# Minibinder substitutions against Diabrotica GILT-like protein 1

The target is GILT-like protein 1 from Diabrotica.

Target sequence: MDVSKLLLICTFLACAGLSTQTSPEVNLTIYYETYCGPSRQMIEDILIPAYAKLGDILKLNLVSYGGAMYMIHSNGSIEFKCSHGHYECFVNRIHACAINLSPPQAQLLKFIECDLRKSMFNTNDELLEFAKECADDSNLPYDDIEQCVNGSLGDEVLLSFADEQAKAIPNPYYSPDFRFFDIFESNQDIFTVEAFIQHTCSFIEGEKPTVCQKNIKL

Starting minibinder: MKVIATFDKETKTLTFFGEYKGKYKYIILDDNTIFAYPEDPDSKENIFFYLDDEGGLWINKVRLDDDE

Modelled complex:
Amino acid sequence: MDVSKLLLICTFLACAGLSTQTSPEVNLTIYYETYCGPSRQMIEDILIPAYAKLGDILKLNLVSYGGAMYMIHSNGSIEFKCSHGHYECFVNRIHACAINLSPPQAQLLKFIECDLRKSMFNTNDELLEFAKECADDSNLPYDDIEQCVNGSLGDEVLLSFADEQAKAIPNPYYSPDFRFFDIFESNQDIFTVEAFIQHTCSFIEGEKPTVCQKNIKL
Amino acid sequence: MKVIATFDKETKTLTFFGEYKGKYKYIILDDNTIFAYPEDPDSKENIFFYLDDEGGLWINKVRLDDDE
Repeated sequence: MDVSKLLLICTFLACAGLSTQTSPEVNLTIYYETYCGPSRQMIEDILIPAYAKLGDILKLNLVSYGGAMYMIHSNGSIEFKCSHGHYECFVNRIHACAINLSPPQAQLLKFIECDLRKSMFNTNDELLEFAKECADDSNLPYDDIEQCVNGSLGDEVLLSFADEQAKAIPNPYYSPDFRFFDIFESNQDIFTVEAFIQHTCSFIEGEKPTVCQKNIKL
Repeated sequence: MKVIATFDKETKTLTFFGEYKGKYKYIILDDNTIFAYPEDPDSKENIFFYLDDEGGLWINKVRLDDDE
């Protein structure tokens, strides 16, 4: 048997070895409510710009419930009451239904930002029309969102958010609230895009991505 | 959707159902507020119930931490 052919067969089999690379990822859960000024400002002015720089370093879970409560009627229907009125409940539900589709997070954030900017406090009955425009712009399936909002799935998602929030966030709840890698963080002074990025980066061990490498000498 | 509990205004009795059955004690705090707490001392899931003027029972699930 030719030793060269035997060596070639061995290199063929050895090339099948797996190489694993760890990418820096920071898990972040944000608990918010859609008519809360601080929540809207954090998402619109901090999270969205920070995500544009961090990208897939952030692994987001969004929970649109807040300081709400619910009633189960004798006929089995569910009614929600929200801190900022019934329109907040409805927009929370729209967001919950979009979140429940588990879309790519860039598309989800585009939808959420679009819908927050259109859905003003105490707006009229155009909220589903805004959701349609934002879903279309974000390539999300509006028909699935609408079915969820108008059906029992919307109740199920909101109740699951209530349970998740109750387990994760100590009372009293403050909107927004944060959880990095199951570590609850309330009263964080993350009021700028750069502060948010640096705080996120503090969870990365080892060599940090370029976005985390603040120019110390500048 | 399955109810968690019902409250009988005449007997002042809160009754739990399903997975909550037999797992909670409660205190009536005032005319329209009930605090339910778990029998299991390791559970942190507490429930406030609020009675509205129409006899509806509102549910607020909360986590109350001890000083630990």

All structures and effects described here are model predictions, plausible but not verified by measurement.

## E45I

E45I replaces the binder's Glu45, a loop residue lying near the like charge of target Asp163. Predicted affinity is far lower, and the starting sequence remains the working design. The model cannot place the variant confidently, so no contacts explain why removing an apparent repulsion fails to help.

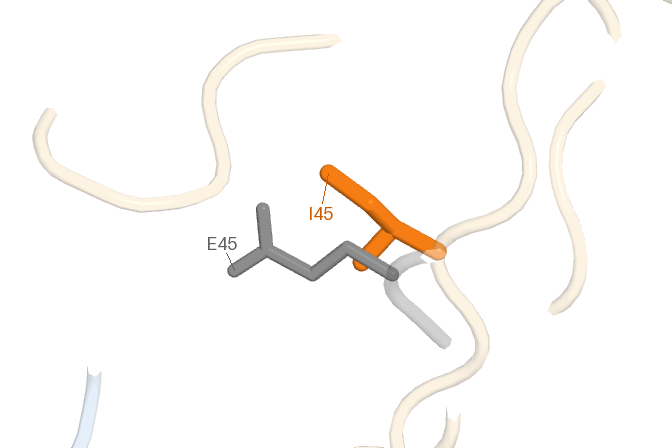
E45I overlaid on the earlier pose, with the old side chain gray and the new one orange; target residues, blue in close-ups, are too distant to appear. In every panel, a dashed line is a polar contact in that particular model; the text follows the consensus of the predictions, so the two can differ.

## V3I/T15E/I59Y

Binder Val3 rests against target Ile72, while Thr15 has no consistent target contact. Ile59, in a binder strand, packs against target Tyr70 and Ile72 and shares a backbone hydrogen bond with Tyr70. The variant ranks much worse and has no reliable pose. A tyrosine ring might crowd this strand pairing, but any of the substitutions could be responsible.

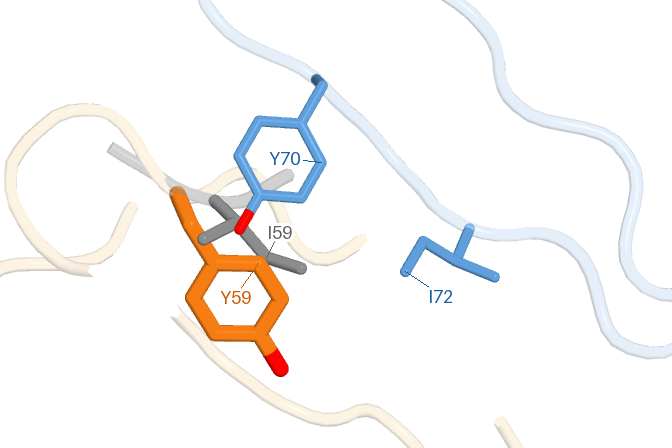
I59Y with target Tyr70 and Ile72.

## I59T

Here only binder Ile59, the partner of target Tyr70 and Ile72, changes. The substitution is computed to be strongly unfavorable, leaving the binder's placement uncertain. Threonine keeps the branched shape but is smaller and more polar, so lost hydrophobic packing may contribute.

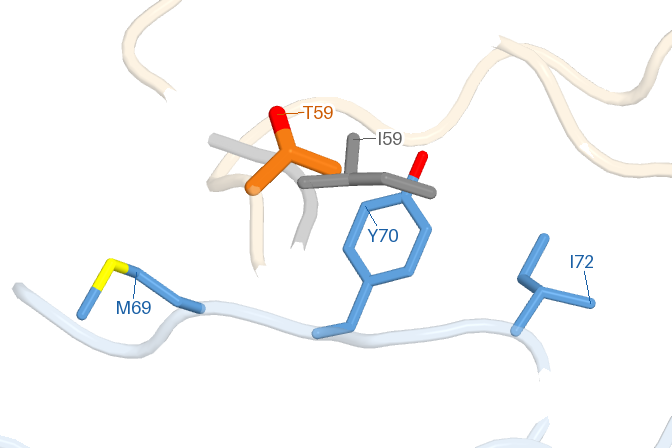
I59T with target Met69, Tyr70 and Ile72.

## G56A

Binder Gly56, in the same strand, only grazes target Met71. With alanine, the modelled interface deteriorates. The new methyl group packs against Met71, but binder Asp65 loses its contact with target Pro170. A local gain may thus come at the cost of a shift farther along the chain.

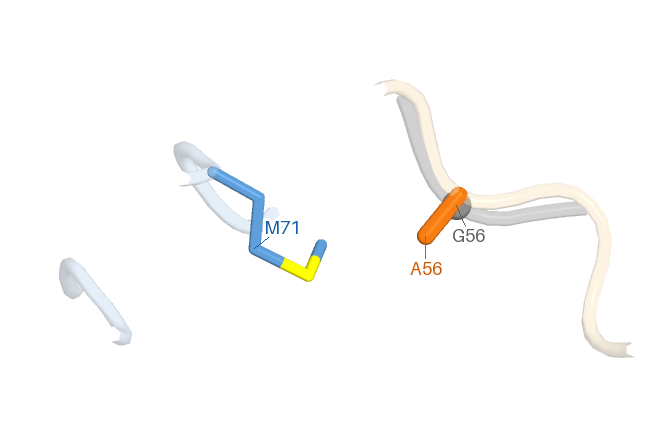
G56A with target Met71.

## Y50Q

Binder Tyr50 lies against target Met69 from a neighboring strand. Predicted affinity is essentially unchanged with glutamine, and the working design keeps tyrosine. Gln50 still packs on Met69, binder Asn60 joins it, and binder Glu45 is no longer close to target Asp163. An aromatic ring appears dispensable here.

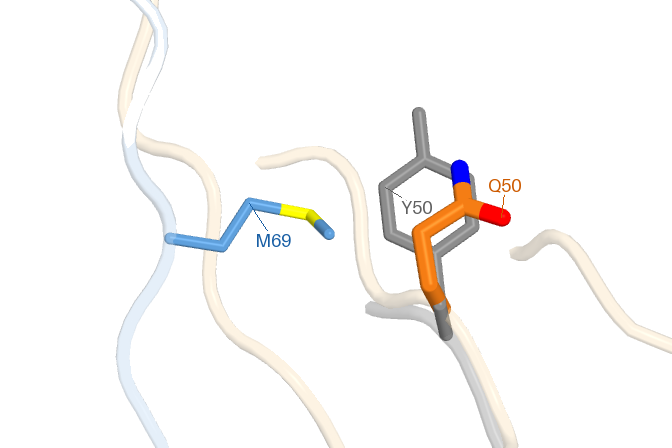
Y50Q with target Met69.

## L57N

The binder's strand residue Leu57 makes only glancing contact with target Tyr70 and Met71. Asparagine is expected to reduce affinity sharply. No dependable pose emerges, and such light contacts hardly explain the loss. Leucine may support the binder's own fold, whereas asparagine is polar and generally a poor strand former.

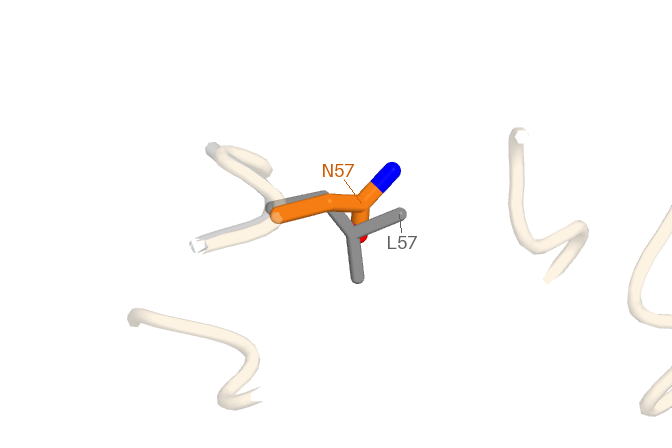
L57N, with no target residue near enough to show.

## M1F

At the binder's N-terminus, Met1 nestles against target Ile72, Ile78 and Leu159. M1F ranks far worse. The binder adopts a different pose, in which Phe1 has no persistent target contact. This hydrophobic patch probably accommodates a flexible chain more readily than a rigid ring.

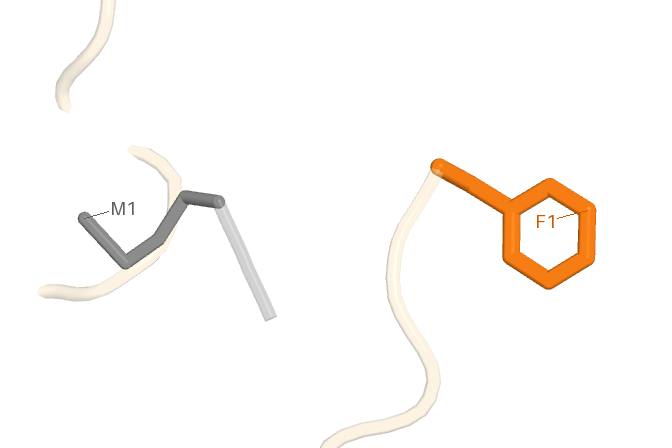
M1F, with the old binder overlaid on the new pose and no target residue near enough to show.

## D52Q

Binder Asp52, a strand residue, just brushes target Met71. The modelled interface deteriorates severely with glutamine, and no convincing pose remains. The substitution lengthens the side chain and removes its charge, but the contacts do not reveal whether either matters.

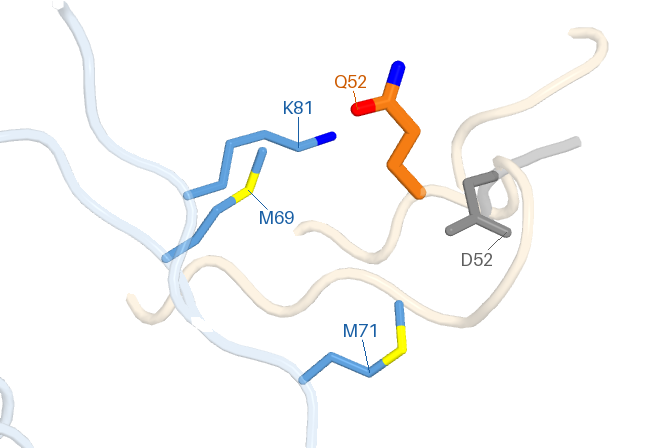
D52Q overlaid on the earlier pose, with target Met69, Met71 and Lys81.

## R63A

The binder's loop residue Arg63 hydrogen-bonds to the backbone of target Lys167, packs on Pro170 and pairs its own backbone with Asn171. It also lies near the like charge of target Arg179. Alanine is computed to be unfavorable. Ala63 bonds backbone to backbone with target Ala166 and touches Lys167, but the original bonds disappear, and binder Asp65 also leaves Pro170. Arginine's contacts apparently outweigh the repulsion.

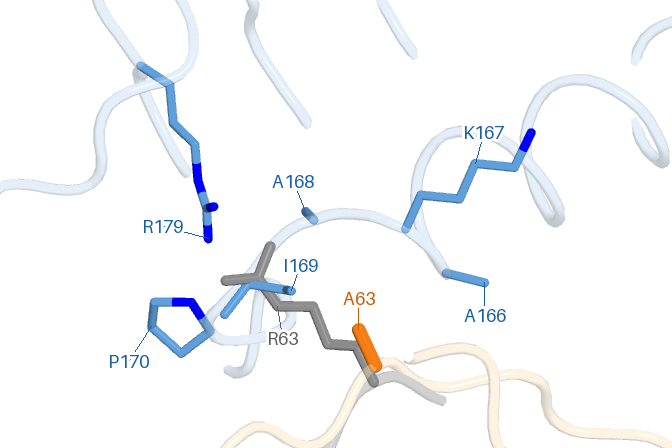
R63A with target Ala166 through Pro170 and Arg179.

## K2R/I59R/K61E

Binder Lys2 skims target Ile72, Ile59 lies on target Tyr70 and Ile72, and Lys61 forms a salt bridge with target Asp163. Predicted affinity is much lower, with no trustworthy placement. Glu61 would face a like charge and Arg59 would bring charge to a hydrophobic surface, though neither effect is isolated.

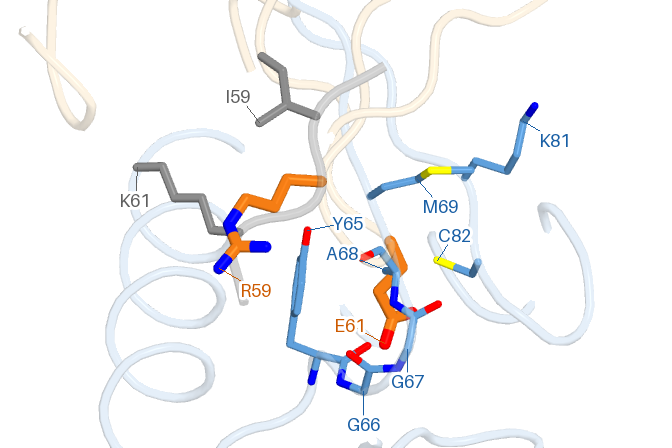
K61E and I59R overlaid on the earlier pose, with target Tyr65 through Met69, Lys81 and Cys82.

## D52Y

Binder Asp52, at the fringe of target Met71, now becomes tyrosine. This variant ranks far worse, and its pose is unresolved. Both glutamine and tyrosine are larger and uncharged, suggesting that aspartate's size or charge matters in a way its target contact does not show.

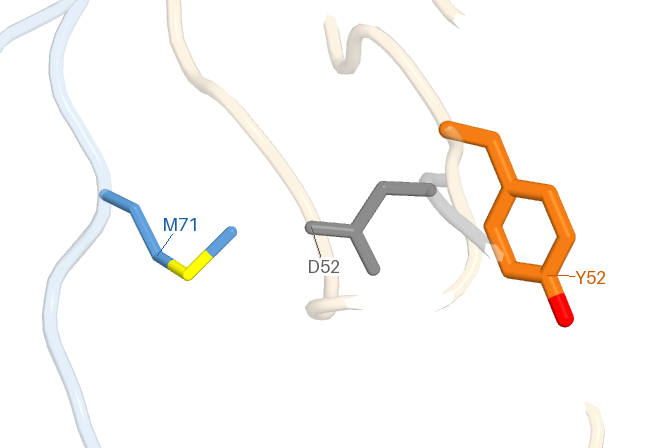
D52Y with target Met71.

## G22D/I59T/N60K

Binder Gly22 sits in a loop with no lasting target contact. Ile59 lies against target Tyr70 and Ile72, and Asn60 lightly touches target Ala68 and Met69. The modelled interface improves, and this variant becomes the working design.

Thr59 retains the packing and backbone bond with Tyr70 but gives up Ile72. Lys60 packs on target Gly67 and Met69, plausibly through its long aliphatic stem, while Asp22 makes no steady contact. Because I59T alone was strongly unfavorable, its effect seems to depend on its companions, and no single substitution can take the credit.

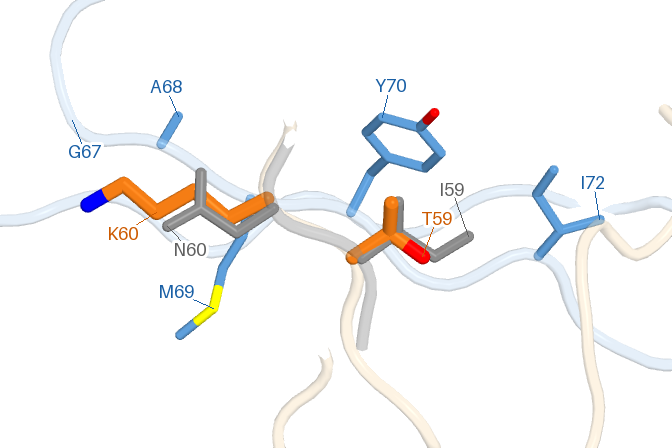
I59T and N60K with target Gly67 through Tyr70 and Ile72.

## Y50W/K61R/R63A

In the updated binder, Tyr50 touches target Met69 and Lys61 bridges to target Asp163. Arg63 hydrogen-bonds with the target backbone at Ala166, Lys167 and Asn171, and packs on Ile169. The combination is expected to reduce affinity greatly, and the model finds no secure pose. R63A was already unfavorable in the starting design, but the bulkier Trp50 or Arg61 could also contribute.

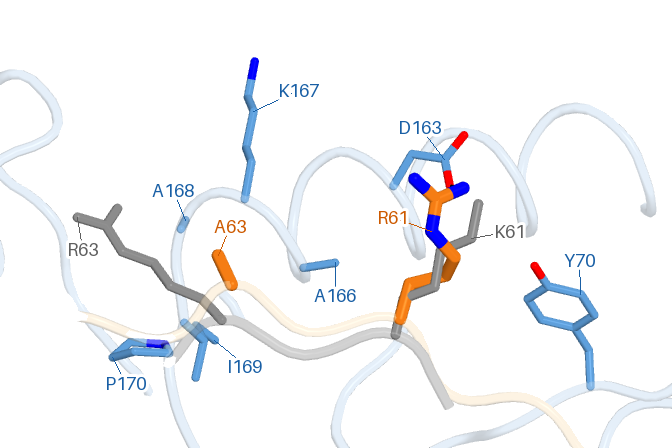
R63A and K61R with target Tyr70, Asp163 and Ala166 through Pro170.

## I4Y/G56S/D65Y

Binder Ile4 packs against target Tyr70 and Ile72, Gly56 grazes target Met71, and Asp65 rests on target Pro170. Predicted affinity is lower. Ser56 packs on Met71 and Tyr65 spreads across target Pro170, Asn171 and Pro172, but Tyr4 keeps only Ile72.

The binder's N-terminus also rearranges. Met1 loses target Ile72, Ile78 and a backbone bond with Gly76, bonding instead to Asp163, while Lys2 moves onto Ile72 and Leu159. Displacing Met1 may cost more than the added packing returns.

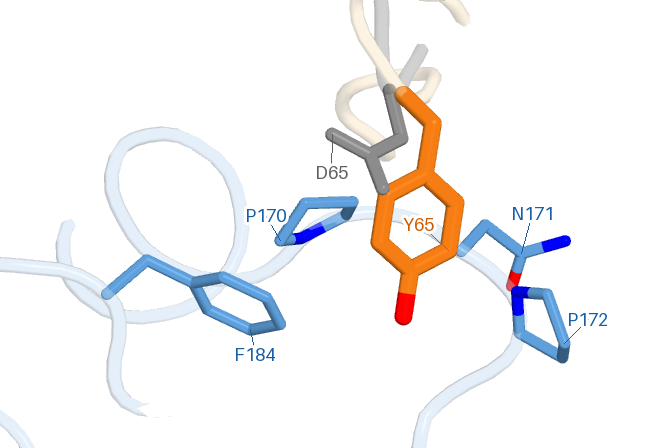
D65Y with target Pro170, Asn171, Pro172 and Phe184.

## I4K/K60Q/R63Q

Binder Ile4 covers target Tyr70 and Ile72, Lys60 lies along target Gly67 and Met69, and Arg63 holds the target segment from Ala166 to Asn171. Together the substitutions are computed to be highly unfavorable.

Lys4 scarcely reaches Ile72, and Gln60 trades packing for a hydrogen bond to the Gly67 backbone. Gln63 keeps the bonds to Ala166 and Lys167 but loses Ile169 and Asn171. Binder Met1 and Lys2 shift as in the previous variant. Both variants replace Ile4, hinting that it helps seat the N-terminus.

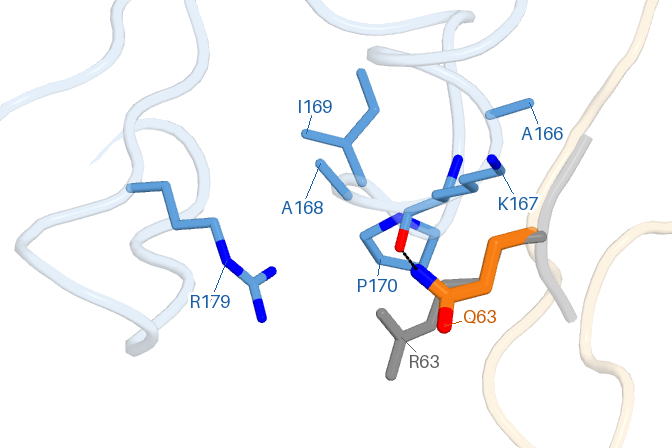
R63Q with target Ala166 through Pro170 and Arg179.

## E45I with G22D/I59T/N60K in place

Binder Glu45, still near target Asp163, again becomes isoleucine. The substitution is expected to enhance affinity and joins the working design.

Ile45 packs on Ala166 and Lys167 in the target's helix, although binder Met1 loses a contact with target Glu156 and Arg63 loses its backbone bond with Ala166. Exchanging repulsion for nonpolar packing probably explains the gain. The same substitution was strongly unfavorable in the starting design, so the benefit seems to depend on the rest of the binder.

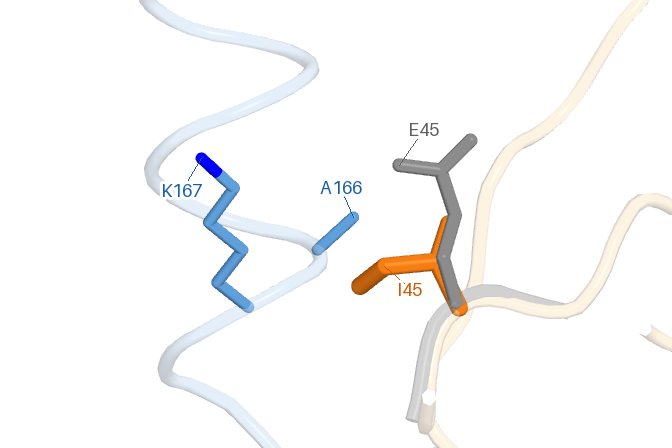
E45I with target Ala166 and Lys167.

## Y50F

Y50F removes the hydroxyl from binder Tyr50, which lies on target Met69. The variant ranks about the same, so tyrosine stays. Phe50 preserves the packing, suggesting, as glutamine did, that this contact tolerates different side chains.

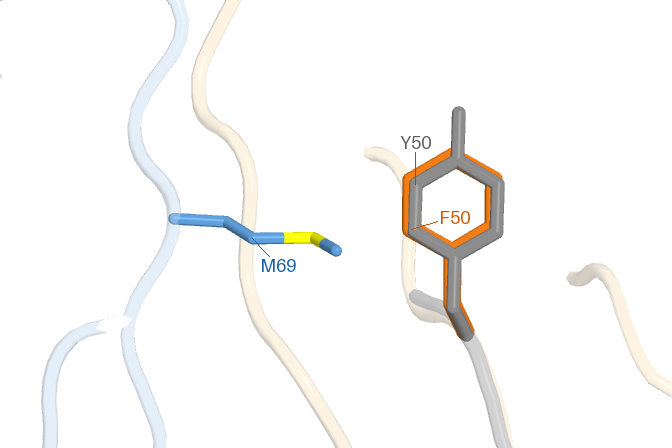
Y50F with target Met69.

## The resulting design and the target's preferences

The best design carries G22D/E45I/I59T/N60K. It ranks far better than the start, and its interface is predicted with confidence.

Final sequence: MKVIATFDKETKTLTFFGEYKDKYKYIILDDNTIFAYPEDPDSKINIFFYLDDEGGLWTKKVRLDDDE

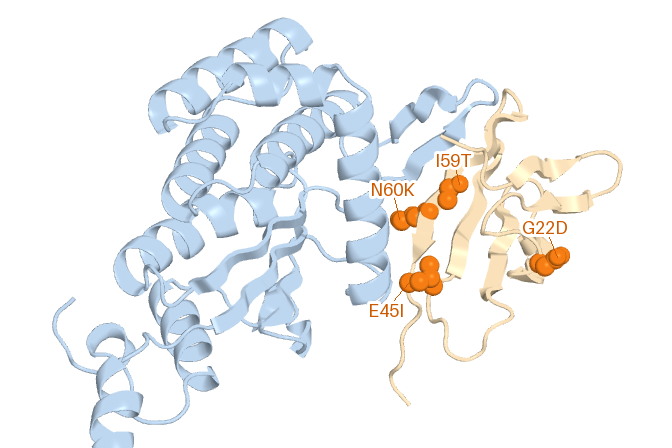
The final complex, with the target pale blue, the binder pale orange and the substituted side chains as orange spheres.

The predictions favor a binder strand paired with the target's strand through a backbone bond from position 59 to Tyr70. Beside it, binder Trp58, never substituted, spans target Met69 to Met71 and Glu79 to Lys81. Target Met69 accepts tyrosine, phenylalanine or glutamine at binder position 50, and also supports Lys60.

The hydrophobic surface around target Tyr70, Ile72, Ile78 and Leu159 appears to suit aliphatic side chains, namely binder Met1 and Ile4. Along the target's helix, the model favors a positive Lys61 opposite Asp163 and a nonpolar Ile45 against Ala166 and Lys167. Binder Arg63 bonds to the target backbone at Lys167 and Asn171, with Val62 and Leu64 packing on Asn171.

The predictions argue against phenylalanine at binder position 1, shortening Arg63, enlarging Gly56, and replacing Asp52 or Leu57 merely because they make little contact. Thr59 and Ile45 are favored only in combination, since each alone is strongly unfavorable in the starting design.